A methionine at the end of a helix, ringed by binder side chains, marks this site on the C-terminal domain of probable glutathione S-transferase 7 from Caenorhabditis elegans. The binder is a nanobody, numbered sequentially along its chain. All structures and binding outcomes here come from a predictive model, not from measurement.

Target: CAWEEAQVNSVADQFKDYLNEVRPYFMVKMGFAEGDLDALAKDVFLPGFKKHYGFFANFLKSAGSGYLVGDSLTFVDLLVAQHTADLLAANAALLDEFPQFKAHQEKVHSNANIKKWLETRPVTPF

Starting nanobody, the first running best: QVQLQESGGGSVQAGGSLKLSCAASGRPLEYYDIGWFRQAPGQDREFVATITRTGSTNYADSVKGRFTISRDNAKNTGYLQMNSLKPEDTAVYYCAAEFSYPLFPEIEEDYWGQGTQVTVSS

The two are predicted to dock like this:
């Protein structure tokens, strides 16, 4: 519905803002830019992560369903859950302050349709 | 400067085994899918195996059950274990890496190694 669509767009905009704020850290981490990675982790990544996961926590609380919007899985859950999974793999302690996002990631990725898609997605010839 | 460097090739008798390595410099491979391809003389380059950045694997039918692709992101290296080698496996083997980190989908980068010769004699 229009209300849920507007809420999904708001969460998506929040995620885009997060990416813009943490981008300098990730560009150095991935090797595309030069910089002081430890300084960027401290001054750019960690503040951006805490700020925006705080906003995502408010969305999760307001929905009350274990999803970010309404009662069902939407594409913003997929965006946040995949990023959470990547963060957990890199440093599980990052999510100690946000245990609800450990739970959210598990819920999203254990969904039967998502699990099936991850197991059967097309292999590129690359 | 970004490079993929294959090693571990060589000559082996039919039924033997080789393990190829693909070491990367200049980029952390953890953001990339890794693939192995091969090219025999007079043939087109053919797909052998892939492993996604999250560990899912796929193999060409001709190598299933004999070859195993793996990766060690801490060593920035991909591997291809080749068992039960046949003369038909003789080829130059190429490692490739394709950027696949979904957080930054606008990034389009792929890299190829120079290749390593594998020769299987009967």
């Amino acid at each position: 519905c229009a209300w849920e669509e507007a809420q999904v767009n708001s969460v998506a905009d929040q995620f885009k803002d997060y990416l813009n704020e943490v981008r300098p850290y990730f560009m150095v981490k991935m090797g595309f830019a030069e910089g002081d990675l430890d300084a960027l982790a401290k001054d750019v990544f960690l503040p951006g992560f805490k700020k925006h996961y705080g906003f995502f926590a408010n969305f999760l609380k307001s929905a009350g369903s274990g999803y970010l919007v309404g009662d069902s899985l939407t594409f913003v859950d997929l965006l946040v859950a995949q990023h959470t999974a990547d963060l957990l793999a890199a440093n599980a302690a990052l999510l100690d302050e946000f245990p609800q996002f450990k739970a959210h990631q598990e819920k999203v990725h254990s969904n039967a349709n998502i699990k099936k898609w991850l197991e059967t997605r097309p292999v590129t010839p690359f | 400067q970004v490079q993929l460097q294959e090693s571990g090739g060589g000559s082996v008798q039919a039924g033997g085994s080789l393990k190829l390595s693909c070491a990367a410099s200049g980029r952390p491979l953890e953001y990339y899918d890794i693939g192995w391809f091969r090219q025999a003389p007079g043939q087109d380059r053919e797909f052998v195996a892939t492993i996604t950045r999250t560990g899912s694997t796929n193999y060409a039918d001709s190598v299933k059950g004999r070859f195993t692709i793996s990766r060690d992101n801490a060593k920035n290296t991909g591997y291809l274990q080749m068992n039960s080698l046949k003369p038909e496996d003789t080829a130059v083997y190429y490692c490739a890496a394709e950027f696949s980190y979904p957080l930054f989908p606008e990034i389009e980068e792929d890299y190829w190694g120079q290749g390593t010769q594998v020769t299987v004699s009967s």

Design 1 makes the binder substitutions T52→I in CDR2 and E106→L in CDR3. T52 has no steady contact, while E106 forms a salt bridge with target R23. What happens?

Prediction: Affinity is predicted to be far lower, and the model finds no reliable pose. Leucine cannot pair with arginine, a plausible cost, though T52→I may contribute.

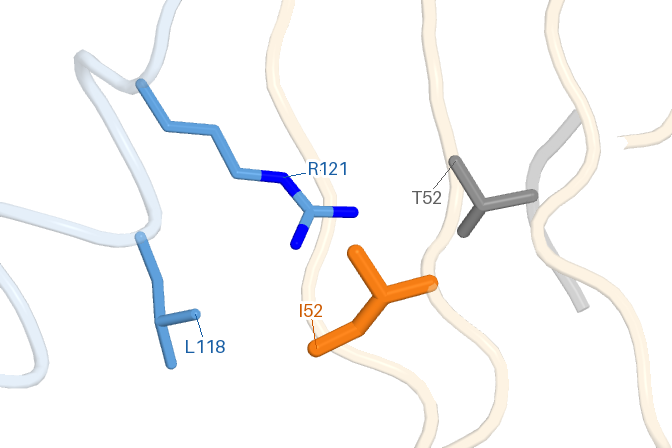
T52→I near target L118 and R121, with the old side chain gray, the new one orange and the target blue. In every panel, a dashed line is a polar contact in that particular model; the text goes by what most predictions agree on, which may be fewer bonds.

Design 2 combines E30→P and I34→S in CDR1 with Y101→S in CDR3. E30 pairs with target K29, I34 grazes target F126, and Y101 rests against target M30 and D86. How does it fare?

Prediction: It is expected to be a weaker binder, with no trustworthy placement. Losing a salt bridge and an aromatic ring could each matter.

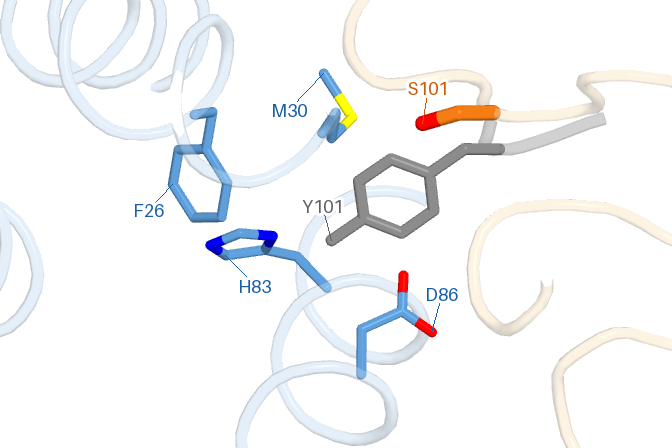
Y101→S near target F26, M30, H83 and D86.

Design 3 pairs I34→S with N58→D in CDR2, where asparagine lies against target V123. What follows?

Prediction: Predicted affinity decreases sharply, and the pose is uncertain. Serine may weaken the nanobody's core, or aspartate may sit poorly beside a nonpolar valine.

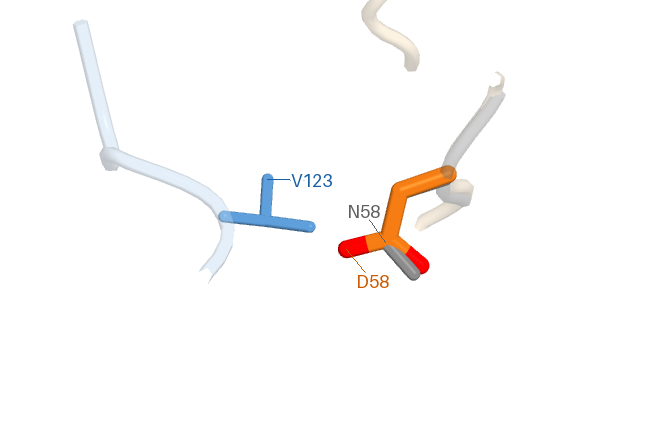
N58→D near target V123, overlaid on the earlier design's pose.

Design 4 carries Y31→F and G35→V in CDR1, plus I107→E in CDR3. Y31 hydrogen-bonds to target K29 and touches M30, G35 brushes target F126, and I107 contacts target F32. What is the effect?

Prediction: It is less likely to bind, by the model, which cannot place it confidently. A charge against F32 is one suspect, but the substitutions cannot be separated.

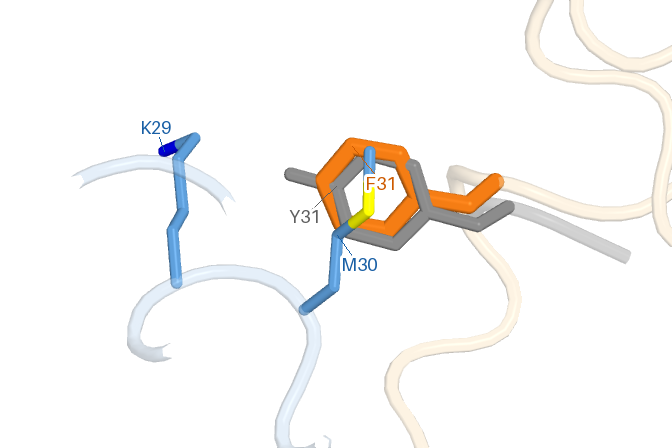
Y31→F near target K29 and M30.

Design 5 tries T50→I in CDR2 and A97→I in CDR3. T50 skims target V123, T124 and F126, and A97 has no stable partner. What does extra bulk do?

Prediction: Predicted affinity is about the same, so the starting design stays. Neither isoleucine makes steady contact, which probably explains the indifference.

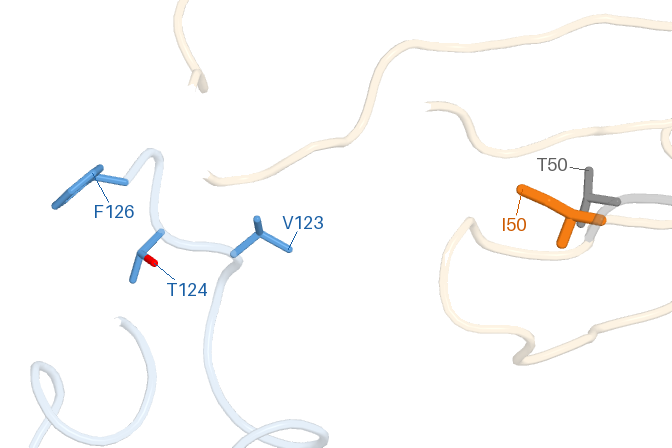
T50→I near target V123, T124 and F126.

Design 6 introduces T52→K and, in CDR3, L103→Y. T52 lacks a steady partner, while L103 nestles among target F15, L19, F26 and H83. How does the complex respond?

Prediction: The pair is predicted to stabilize it greatly, and this becomes the running best. Y103 packs against target F15, L19, H83 and D86, and hydrogen-bonds to D86 and the backbone of Q82 and H83. K52 bonds to the target backbone at L118 and R121. Tyrosine seems suited to a pocket with both oily and polar walls, though lysine may share the credit.

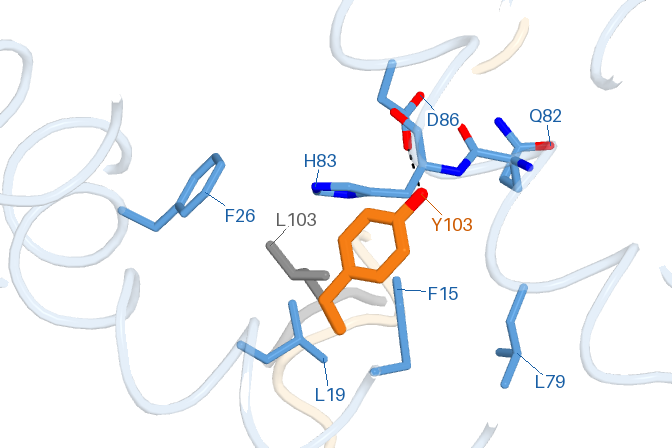
L103→Y among target F15, L19, F26, L79, Q82, H83 and D86.

Design 7 adds A96→K and E98→K in CDR3. In the running best, A96 has no steady contact, and E98 only grazes target V123, T124 and F126. What do the lysines do?

Prediction: Predicted affinity increases, and both are carried forward. Neither holds a steady contact here, so the contacts do not explain the gain.

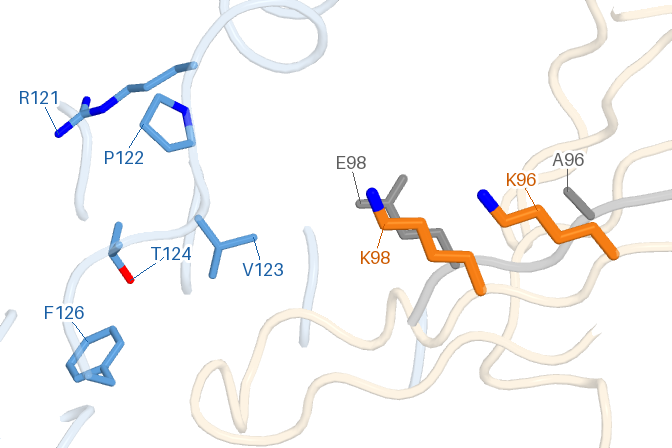
E98→K and A96→K near target R121 through F126.

Design 8 makes P28→Q and Y31→Q in CDR1. Both old residues touch target M30, and Y31 also packs against and hydrogen-bonds to K29. What results?

Prediction: A much weaker binder is expected, without a dependable pose. Flexible, polar glutamines probably cover methionine less well than rings do.

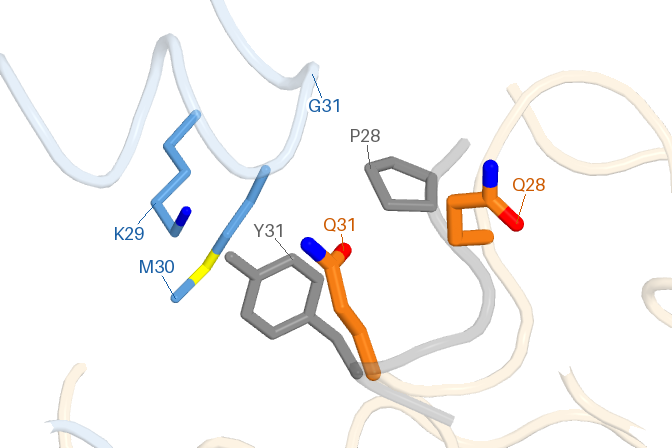
Y31→Q and P28→Q near target K29, M30 and G31.

Design 9 tries Y103→F, I107→Y and E109→S in CDR3. Y103 hydrogen-bonds in its pocket, I107 touches target M27 and F32, and E109 also meets F32. How does it compare?

Prediction: Predicted affinity is lower. F103 stays in the pocket without the hydrogen bonds. Y107 and S109 lose steady contact, although binder E106 and E108 now reach target F32. Either the missing hydroxyl or the repacking could be responsible.

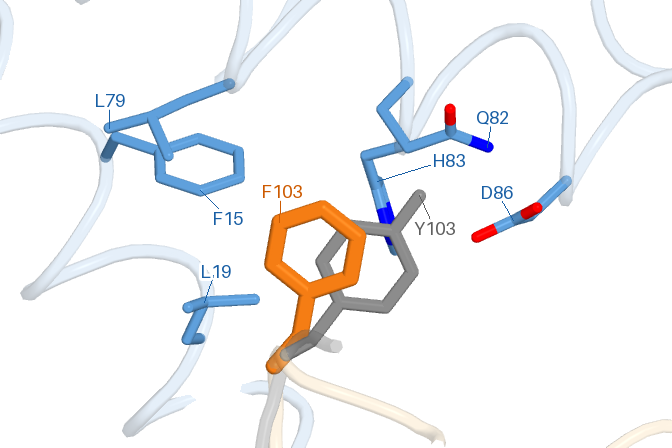
Y103→F among target F15, L19, L79, Q82, H83 and D86.

Design 10 makes R27→Y and P28→L in CDR1. R27 lies on target G31 and F32, hydrogen-bonding to the G31 backbone, and P28 touches target M30. What changes?

Prediction: These substitutions are predicted to destabilize the complex severely. Y27 keeps the packing but not the bond, L28 hardly reaches the target, and binder Y31 loses its bond to target K29. Removing proline may loosen the loop.

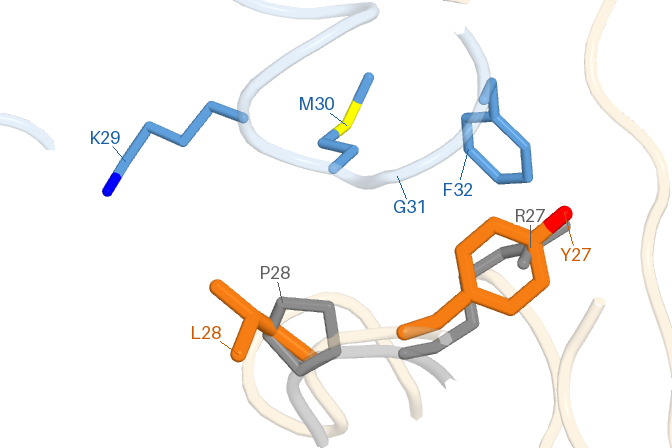
R27→Y and P28→L near target K29, M30, G31 and F32.

Design 11 couples R27→Y with F104→Y in CDR3, where phenylalanine sits among target R23, F26, M27 and M30. What is the outcome?

Prediction: By the model, it is far less likely to bind, and no convincing pose emerges. Arginine's backbone bond is unavailable again, and a hydroxyl may be unwelcome in this largely nonpolar patch.

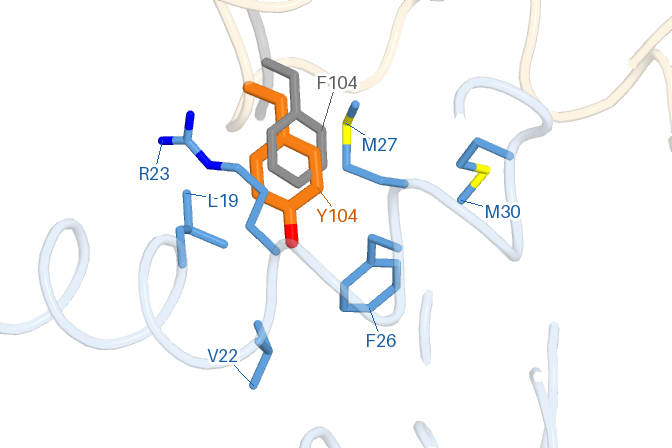
F104→Y near target L19, V22, R23, F26, M27 and M30.

Design 12 relocates an arginine through R53→Q in CDR2 and P102→R in CDR3. R53 forms a salt bridge with target D86, while P102 has no steady partner. What does the move do?

Prediction: Predicted affinity decreases steeply. Q53 lets go, yet R102 takes over the bridge and touches target Q82, and binder Y103 gains a bond to target H83. These contacts leave the drop unexplained, though proline may have held CDR3 in shape.

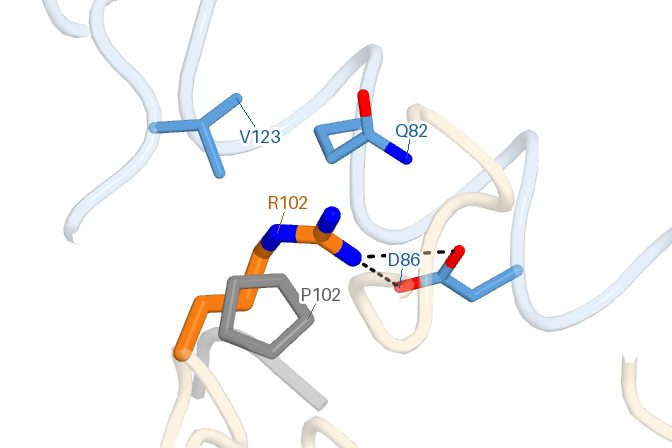
P102→R near target Q82, D86 and V123.

Design 13 exchanges rings with Y31→F, Y103→W and F104→W. Y31 bonds to target K29, Y103 bonds within its pocket, and F104 covers target R23, F26, M27 and M30. How does it do?

Prediction: Predicted affinity is essentially unchanged, and the running best stays. F31 keeps its packing without the bond. W103 reaches target L79 and bonds to H83 and D86, while W104 adds target L19. Gains and losses may cancel.

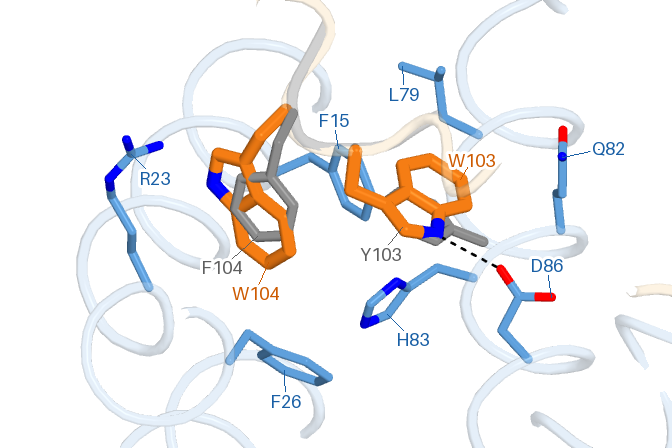
Y103→W and F104→W near target F15, R23, F26, L79, Q82, H83 and D86.

Design 14 tries Y31→W and K52→R. Y31 contacts target K29 and M30, while K52 no longer has a steady partner in the running best. What follows?

Prediction: It is expected to be a far weaker binder, and its placement is unresolved. Tryptophan may be too large where phenylalanine seemed tolerable, but arginine's role is unknown.

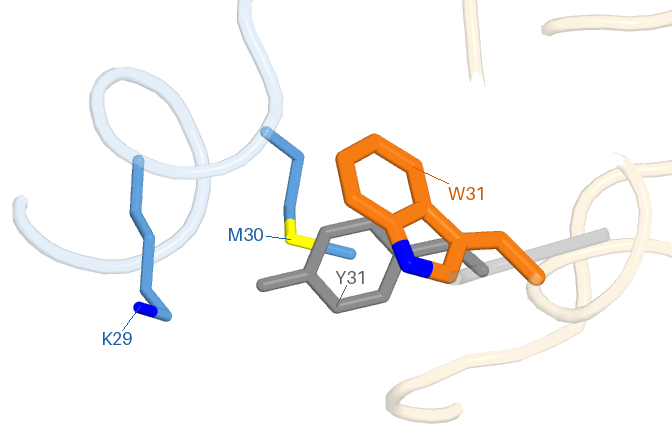
Y31→W near target K29 and M30.

Design 15 combines A97→I, Y101→F and F104→W. A97 has no steady contact, Y101 meets target F26, M30 and D86, and F104 meets target R23, F26, M27 and M30. What happens?

Prediction: Predicted affinity is higher, making this the running best. I97 brushes target F126, F101 keeps tyrosine's partners, and W104 extends to target L19. Broader nonpolar coverage may help, but A97→I and F104→W each appeared in a neutral design, so no single substitution earns the credit.

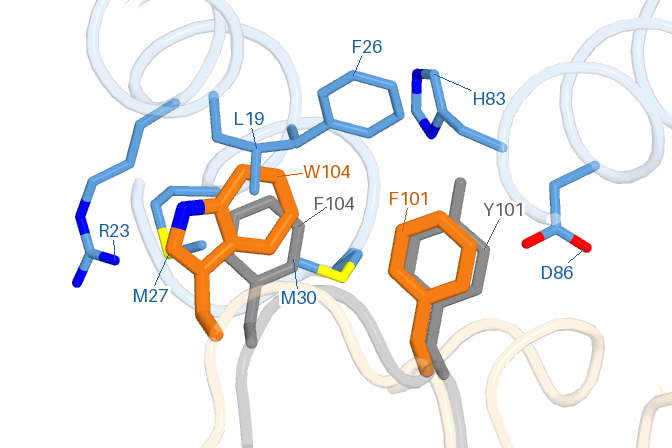
F104→W and Y101→F near target L19, R23, F26, M27, M30, H83 and D86.

Design 16 makes W104→Y and E109→I. W104 spans target L19, R23, F26, M27 and M30, and E109 touches target F32. What is the effect?

Prediction: The complex is predicted to be strongly destabilized. Both keep their packing partners, and Y104 bonds to the target's L19 backbone. However, binder E30 and Y31 lose their polar links to target K29, and F101 leaves target D86. Accommodating the hydroxyl may shift the binder, though I109 could also contribute.

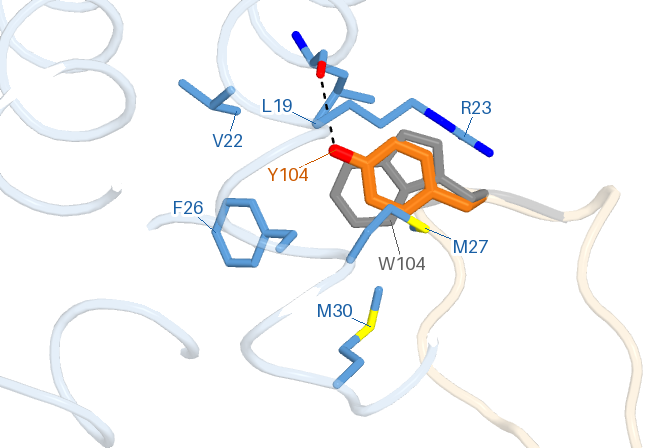
W104→Y near target L19, V22, R23, F26, M27 and M30.

Design 17 carries K52→T, Y103→F and I107→L. K52 has no steady contact, Y103 bonds to target Q82, H83 and D86, and I107 touches target M27 and F32. How does it fare?

Prediction: Predicted affinity is much lower. T52 touches target V123 and L107 keeps isoleucine's partners, but F103 makes no hydrogen bonds. Binder F47 and F101 also slip from target P125 and F126's helical counterpart F26, respectively. Both designs with F103 decline, suggesting that a hydrogen-bond donor matters here.

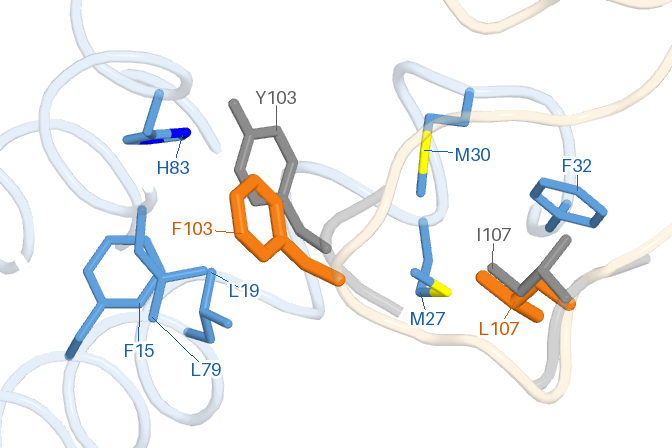
Y103→F and I107→L near target F15, L19, M27, M30, F32, L79 and H83.

The overall best is design 15, carrying T52→K, A96→K, A97→I, E98→K, Y101→F, L103→Y and F104→W. It is expected to be a far stronger binder than the start, and its interface is modelled with confidence.

Final sequence: QVQLQESGGGSVQAGGSLKLSCAASGRPLEYYDIGWFRQAPGQDREFVATIKRTGSTNYADSVKGRFTISRDNAKNTGYLQMNSLKPEDTAVYYCKIKFSFPYWPEIEEDYWGQGTQVTVSS

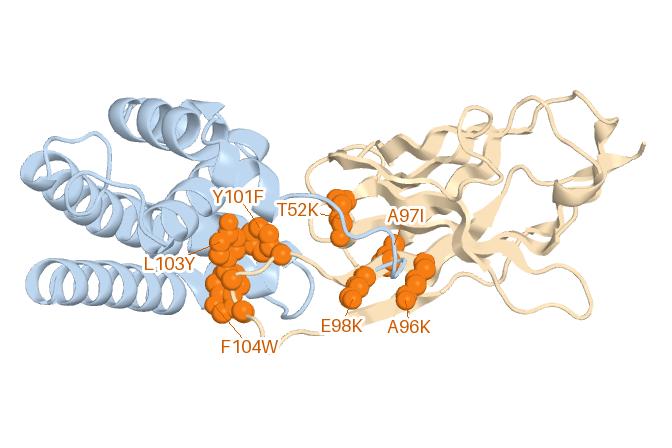
The final complex, with the target pale blue, the binder pale orange and the substituted side chains as orange spheres.

The predictions favor an aromatic CDR3 against the target's helices. Binder position 103 suits a ring that can donate a hydrogen bond near target H83 and D86, either tyrosine or perhaps tryptophan. Positions 101 and 104 suit phenylalanine and tryptophan, respectively, over target F26 and M30. Binder F99 and I107 cover target F32, while K96 and K98 lie against target F126 in the final model.

Around this core, the predictions favor keeping binder R27 on the target's G31 backbone, P28 on M30, E30 and Y31 on K29, R53 on D86 and E106 on R23. They disfavor phenylalanine at binder position 103, tyrosine at 27 or 104, serine at 34 and replacing the prolines at 28 or 102, although each was tested only alongside other substitutions.